Mutating a nanobody against a Bacillota eL8/eL30 family protein

The target was the ribosomal protein eL8/eL30/eS12/Gadd45 domain-containing protein from Bacillota.

Target sequence: MINQTTKILQLLGLIRRAGQLVTGEGDVIKAMQQQQTRLVFLAADAGAATQKKFRDKANTYQVTLCEDFTRLELSQALGQSRSSVAITQAGFTKKLLQLLEQTN

Starting nanobody, numbered sequentially along the chain: EVQLLESGGGEVQPGGSLRLSCAASGFTLEGSYISWYRQAPGKQREWVSVILPGDQTFYAESVKGRFTISRDNAKNTLYLQMSSLRAEDTAVYYCAKFGDDPGPDDDYWGQGTLVTVKP

Folding the sequences together gives this model.
């Protein structure tokens, strides 16, 4: 069967090209606060303070937080150095959540 | 060599329909992520639609319900069926194949086909 981790990362790159995500810690937190996203990726190797901040915000605004990918993996998928990403399009969000459930 | 060639553009009246084609060579459309984009004069290029391996499709909100992306794997050709066309749909339409690595240097674009919706 096809590698779901690879599919998720490829789709992130496509979503970025489509302009259907935001990156940067400040912009991602703003997107959660403004209900522009239901799915956020945070680098698994982010510092503890950053992890706590994102977990608290995601819980407050009822956003799904995925911490399954390293900064390197996310940066390679997005084509720039980034540790956090908010998906802003409903169809892509549903597809990513489906793929994430299948990795378990 | 990856090549993408768009066709089917032209002038239509508001409410009209067009079908755009994108002939692909140098790779197999089946199993690929393939997209339509458009660029209106003086505006940035914007995403229109994508078809995934397994034929699941996604659309920009501005075209959802009016445009349909599809492909014919036997002809290695991507299509965009456009209906209920409006003046704001006037643009050069491009098909695109993006490489596995992120960044514009690994992306392949067609030369585009012009769609003009007359007022």
């Amino acid at each position: 069967m096809i590698n779901q981790t690879t599919k998720i990362l490829q789709l992130l790159g496509l979503i970025r090209r489509a302009g259907q995500l935001v990156t940067g810690e400040g912009d991602v937190i703003k997107a959660m606060q403004q209900q522009q996203t239901r799915l956020v990726f945070l680098a698994a190797d982010a510092g503890a303070a950053t992890q706590k901040k994102f977990r608290d915000k995601a819980n407050t605004y009822q956003v799904t937080l995925c911490e399954d990918f390293t900064r390197l993996e996310l940066s390679q998928a997005l084509g720039q150095s980034r540790s956090s990403v908010a998906i802003t399009q409903a169809g892509f969000t549903k597809k990513l959540l489906q793929l994430l459930e299948q990795t378990n | 060599e990856v090549q993408l060639l768009e066709s089917g553009g032209g002038e239509v009246q508001p409410g009209g329909s067009l079908r755009l084609s994108c002939a692909a060579s140098g790779f197999t459309l089946e199993g690929s992520y393939i997209s339509w984009y458009r660029q209106a004069p003086g505006k940035q290029r914007e995403w229109v639609s994508v078809i995934l391996p397994g034929d699941q499709t996604f659309y920009a909100e501005s075209v959802k319900g009016r445009f349909t992306i599809s492909r014919d794997n036997a002809k290695n050709t991507l299509y965009l069926q456009m209906s209920s066309l409006r003046a704001e749909d006037t643009a050069v339409y491009y098909c695109a194949k993006f490489g596995d690595d992120p960044g514009p240097d690994d992306d392949y674009w067609g030369q585009g086909t012009l769609v003009t919706v007359k007022p």

Every structure and outcome here was computed, and none was measured.

A first look at Y33->W, Q56->E and F98->L predicted little change in binding. The larger W33 kept the contact with target L14 and reached target Q10 and L11. E56 replaced a hydrogen bond to target K95 with a salt bridge, and L98 touched target L14 as well as R17, while binder P102 lost target G79. The starting design remained the baseline.

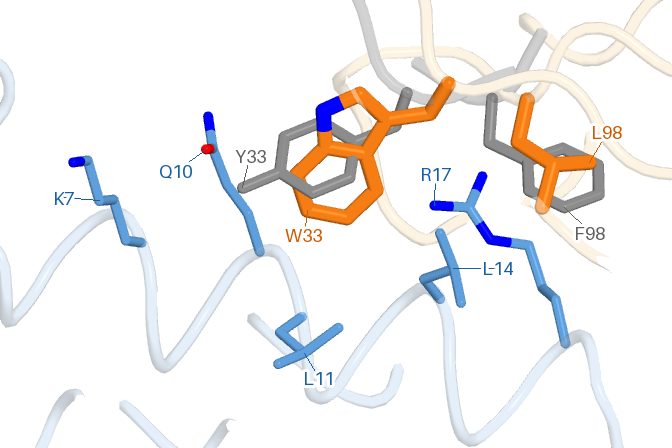
Y33->W and F98->L near target Q10, L14 and R17, with old side chains gray, new ones orange and target residues blue. The close-ups each come from a single predicted structure, whose polar contacts are dashed; the text goes by what most predictions agree on, which may be fewer bonds.

With Y33->P, L52->R and D101->W, the target was expected to be held far more weakly. Y33 had rested against target L14, L52 had grazed target K95, and the backbone of D101 had bonded to target R17. The mutant could not be placed reliably, so no new contacts explained the loss.

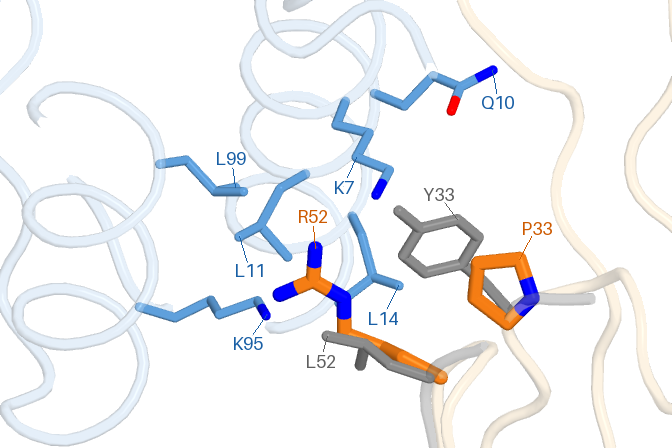
Y33->P and L52->R, overlaid on the baseline pose near target L14 and K95.

The binder bearing G99->S and D101->W performed like the baseline in the predictions. In CDR3, W101 traded a backbone hydrogen bond to target R17 for packing against target L9 and Q10. S99 made no lasting contact, and binder P102 lost target G79. The gains and losses may have cancelled, and neither mutation was kept.

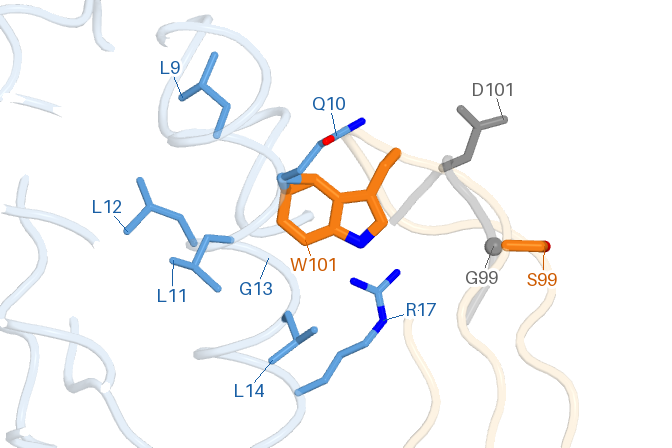
G99->S and D101->W near target L9, Q10 and R17, with the baseline overlaid on the new pose.

Next came G99->E and D107->S, which lowered the predicted affinity. D107 had formed a salt bridge with target R17, which the neutral serine only brushed, and E99 found no stable partner. Losing the charge pair was a likely cause, and a new acid elsewhere in CDR3 apparently did not replace it.

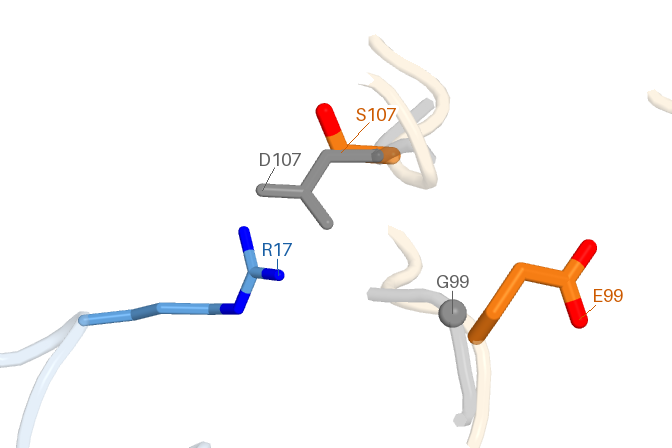
G99->E and D107->S beside target R17.

The mutant with F58->M, F98->I and P102->A was a computed step back from the baseline. M58 and I98 kept the partners of the phenylalanines they replaced, though perhaps with a poorer fit. A102 gained a backbone hydrogen bond to target R17 but gave up the proline's packing along target Q76 to G79.

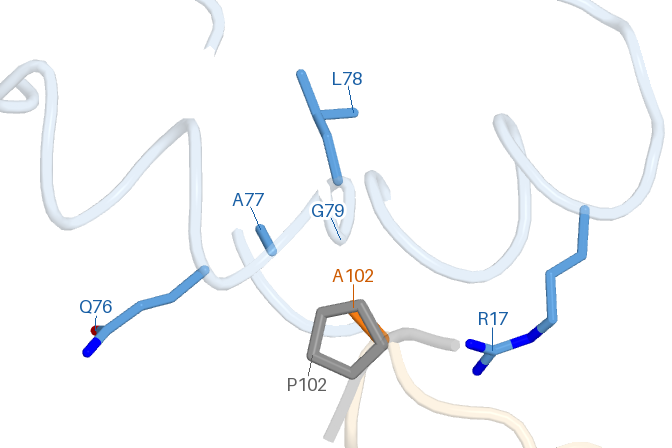
P102->A near target R17 and Q76 to G79.

A check of Y33->M, L52->F and D101->F predicted much weaker binding. The original residues had met target L14, K95 (lightly) and R17, respectively. The mutant settled into no dependable arrangement on the target, leaving the role of each new hydrophobic side chain unknown.

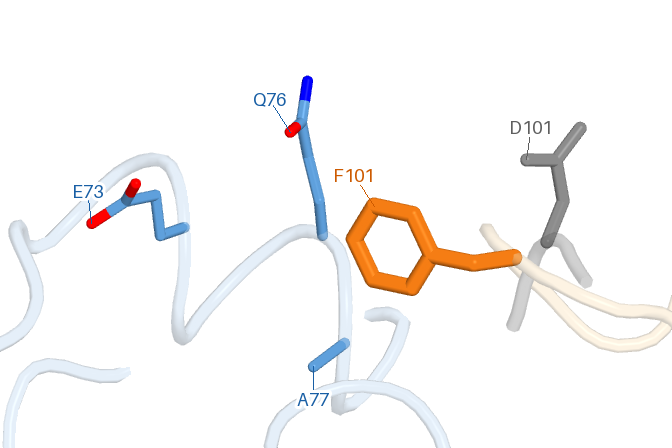
D101->F, overlaid on the baseline pose near target E73, Q76 and A77.

With F98->L, D101->W and G103->Y, the target was expected to be held more tightly. The binder shifted, and W101 spread across target T6, L9, Q10, Q76 and A77. L98 stayed against target R17, while Y103 had no consistent contact. Binder D100 reached target Q10 and the backbone of binder P104 bonded to target R17, although binder P102 left target Q76 and G79. Burying the broad indole ring plausibly helped, but F98->L and D101->W had each appeared in a neutral mutant, so the combination seemed to matter. This became the baseline.

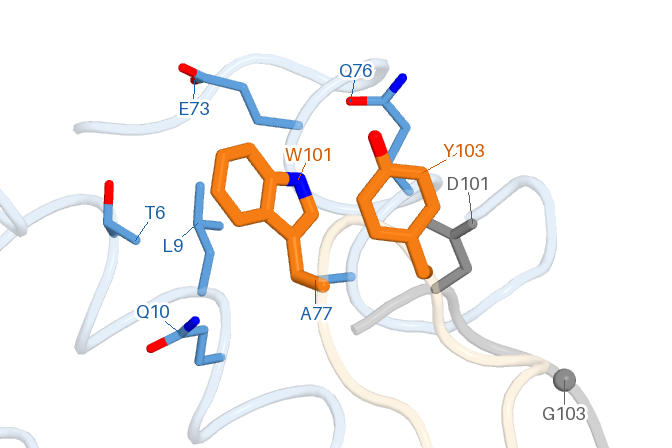
D101->W and G103->Y near target T6, L9, Q10, Q76 and A77, with the earlier binder overlaid on the new pose.

The binder bearing Y33->W, Y59->A and L98->I fell far below the baseline in the predictions. W33 added target Q10 and L11 to its contact with L14, and I98 still met target R17. However, position 59 lost its backbone hydrogen bond to target Q89, and binder W101 slipped off target L9. Disturbances in both places may have outweighed the extra packing.

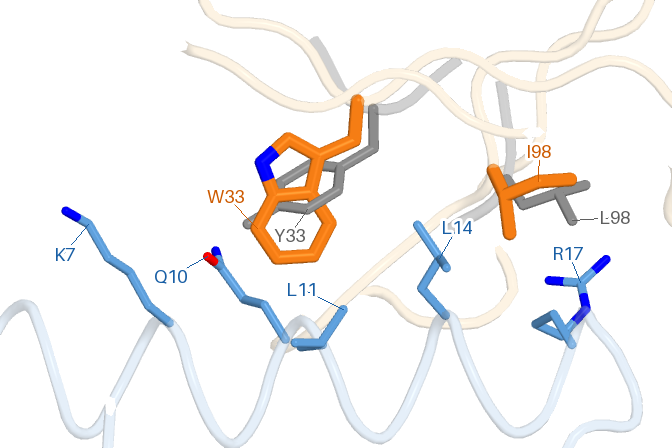
Y33->W and L98->I near target Q10, L11, L14 and R17.

Next came G99->S, D100->K and P102->V, which raised the predicted affinity. Where glycine had only skimmed target R17, S99 hydrogen-bonded to it through both backbone and side chain. V102 nestled against target G13, R17, L78 and G79, where proline had lost its hold, and K100 kept the contact with target Q10. These gains seemingly outweighed binder W101 leaving target Q76 and A77 and binder P104 losing its bond to target R17. All three mutations joined the baseline.

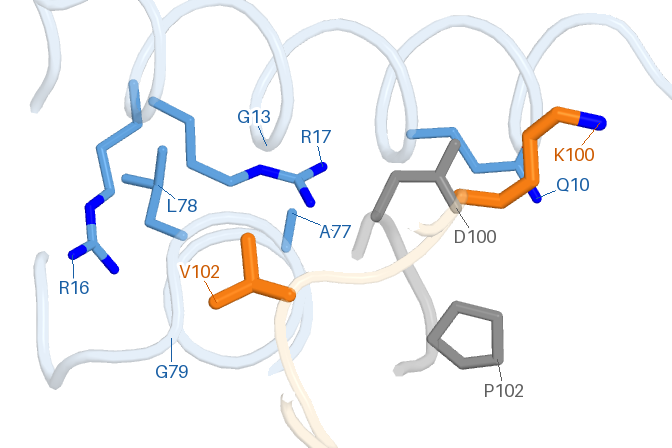
D100->K and P102->V near target Q10, G13, R17 and L78, with the earlier binder overlaid on the new pose.

The mutant with Q56->Y and F58->Y was a large computed step back. Both CDR2 positions had engaged target K95. Y56 still lay against it but lost the hydrogen bond, while Y58 kept only target G91 and F92. A looser grip on that lysine was a plausible explanation.

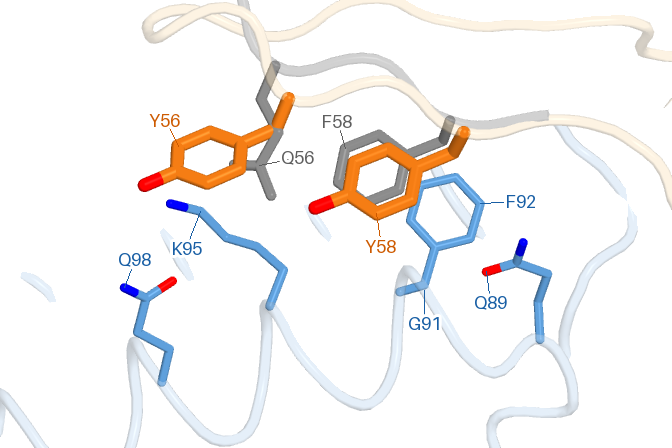
Q56->Y and F58->Y near target G91, F92 and K95.

A check of Y33->W, K100->L and W101->F predicted a steep drop in binding. W33 and L100 each touched target Q10 and L14. F101 abandoned the tryptophan's site at target T6, L9 and Q10 for target R16, R17 and A77 to G79, and binder V102 lost most of its packing. The smaller ring appeared to have crowded the valine out.

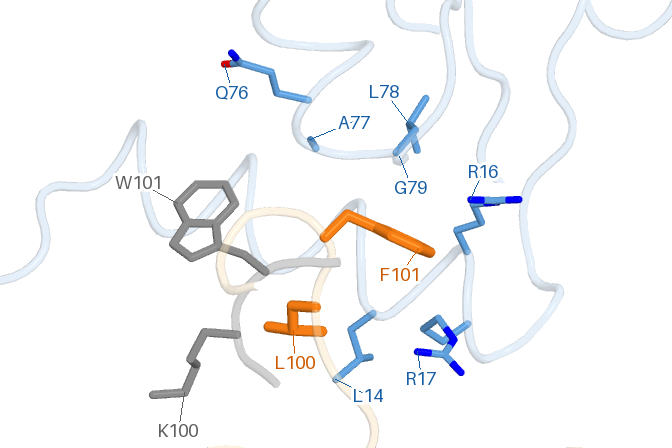
K100->L and W101->F near target L14, R16, R17 and L78.

With L98->D and D107->S, the target was expected to be held far more weakly. The salt bridge to target R17 moved from position 107 to D98, while binder S99 lost a hydrogen bond to that arginine and binder V102 lost its packing there. D98 also put a charge against hydrophobic target L14. The placement of the acid therefore seemed to matter.

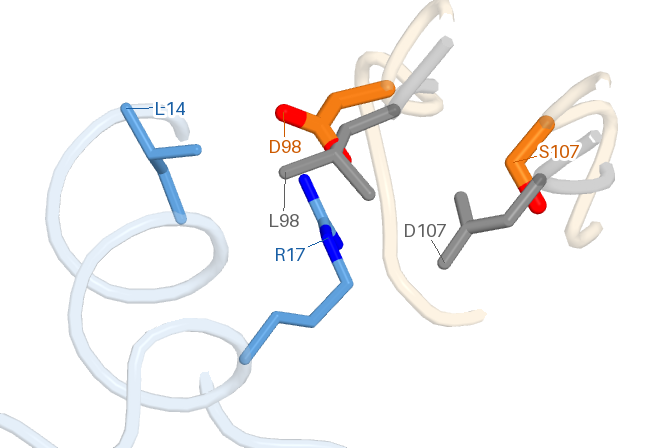
L98->D and D107->S near target L14 and R17.

The binder bearing Y33->F, K100->P and V102->P trailed the baseline by a wide predicted margin. F33 added target Q10, and P100 gained target G13, L14 and a backbone hydrogen bond to R16. Yet P102 retained only target G79, and binder S99 lost a hydrogen bond to target R17. Binder V50 left target L14, and binder W101 exchanged target T6 for A77. The rigid prolines may have forced CDR3 into a less suitable shape.

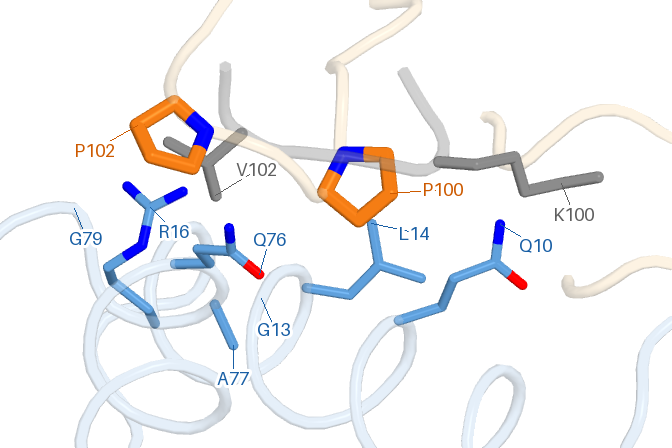
K100->P and V102->P near target Q10, G13, R16 and G79.

Next came Y59->E, S99->R and V102->M, which sharply lowered the predicted affinity. E59 preserved the backbone bond to target Q89. R99, possibly repelled by target R17, lost the serine's hydrogen bonds to it, and the longer M102 left the valine's site for target Q76. New bonds from binder K100 and D105 to target R17 apparently did not compensate.

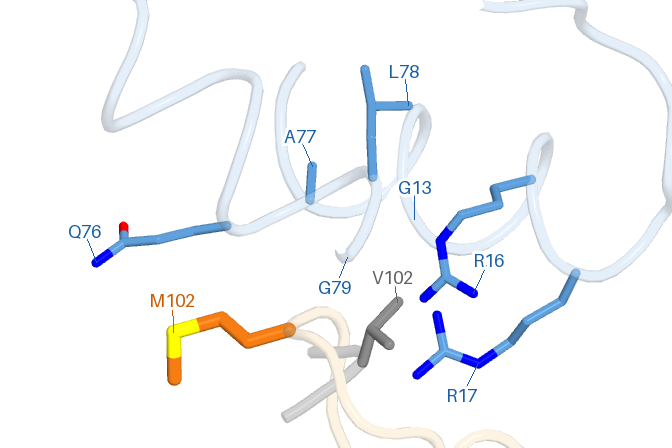
V102->M near target G13, R17, Q76 and L78.

The mutant with Y33->W and I34->M was a computed step up from the baseline. In CDR1, W33 kept target L14 and added Q10, while position 34 had no regular target contact before or after. Wider coverage of the target helix may have helped, but earlier mutants containing W33 had been neutral or much worse, so the surrounding residues, perhaps including M34, probably mattered. Both mutations joined the baseline.

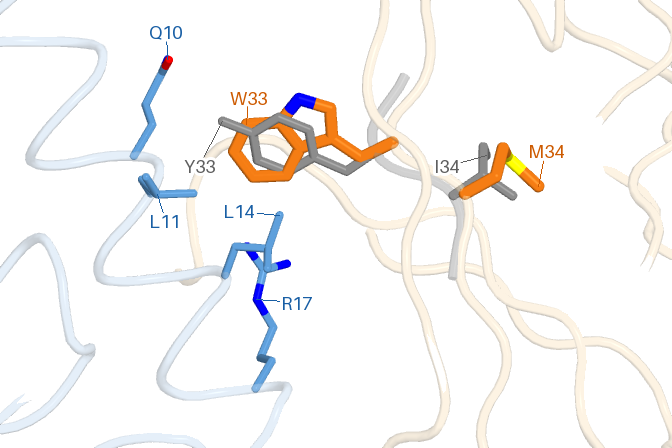
Y33->W and I34->M near target Q10, L11 and L14.

A check of F58->V, L98->Q and D107->I predicted much weaker binding. The shorter V58 no longer reached target K95, Q98 made only glancing contacts, and I107 touched target R17 without a salt bridge. The binder shifted, loosening the hold of its S99 and V102. These losses seemed to exceed the value of new salt bridges from binder D105 to target R16 and R17.

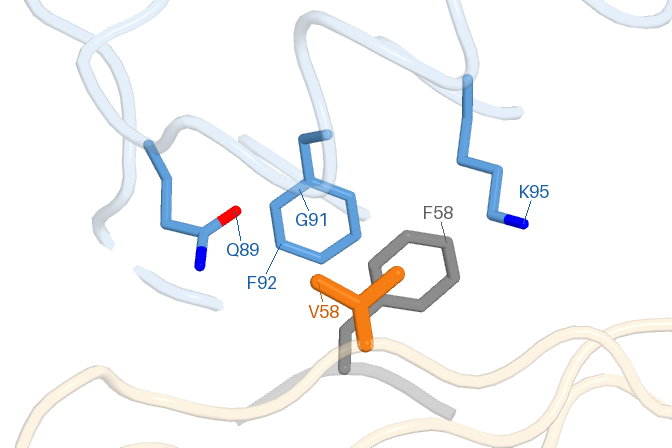
F58->V near target G91, F92 and K95.

With V50->E, F58->E and V102->E, the target was expected to be held far more weakly. The original side chains had covered hydrophobic target residues, including L14, L78 and F92. No trustworthy complex emerged, possibly because burying carboxylates against such surfaces is costly.

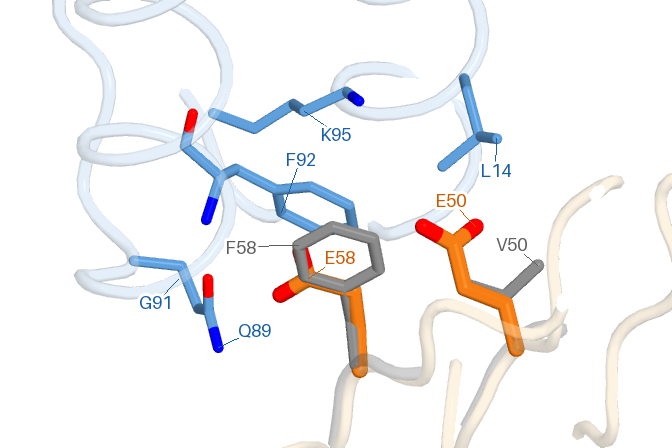
V50->E and F58->E, overlaid on the baseline pose near target L14, F92 and K95.

The binder bearing V50->Y, L98->I and D107->L fell far short of the baseline in the predictions. Y50 added hydrogen bonds to the backbone of target L14 and A18, and I98 leaned on target L14. However, target R17 lost its salt bridge to position 107, its packing with binder Y37 and its bond to the backbone of binder S99. That damage probably outweighed the new bonds.

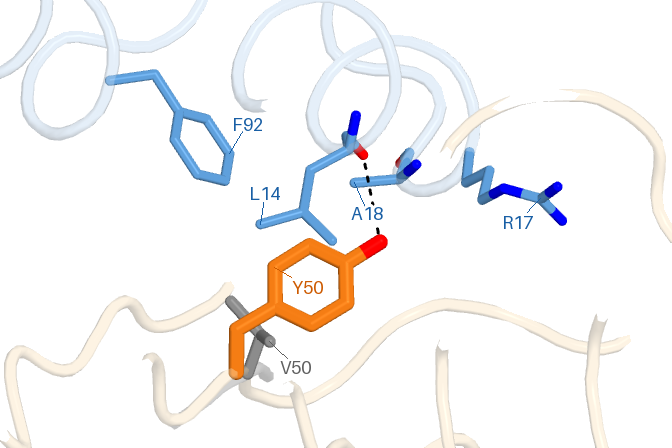
V50->Y near target L14, R17, A18 and F92.

The best design carried Y33->W, I34->M, F98->L, G99->S, D100->K, D101->W, P102->V and G103->Y. It was predicted to bind far better than the start, with a confidently modelled interface.

Final sequence: EVQLLESGGGEVQPGGSLRLSCAASGFTLEGSWMSWYRQAPGKQREWVSVILPGDQTFYAESVKGRFTISRDNAKNTLYLQMSSLRAEDTAVYYCAKLSKWVYPDDDYWGQGTLVTVKP

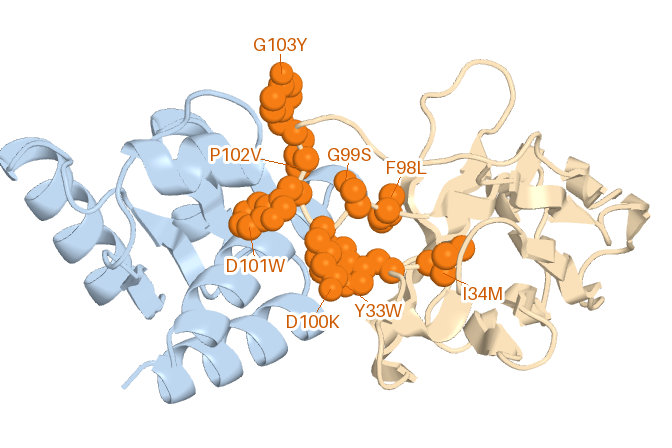
The final complex, with the target pale blue, the binder pale orange and the mutated side chains as orange spheres.

The predictions favored a binder that surrounded target R17 with an acid at 107, a small hydrogen-bonding serine at 99, a compact valine at 102 and framework Y37. They favored tryptophans at 33 and 101 along the target helix from T6 to L14. Binder W47, V50 and F58 supplied hydrophobic cover for target F92, while binder Q56 hydrogen-bonded to target K95 and the backbone of binder Y59 to target Q89.

Because mutations came in groups, the warnings rested on patterns. Every mutant that replaced binder D107, F58, V50 or L52, or put isoleucine at 98, was predicted to be worse. The predictions also argued against acids on hydrophobic patches, prolines at both 100 and 102, and new contacts gained at the expense of the network around target R17.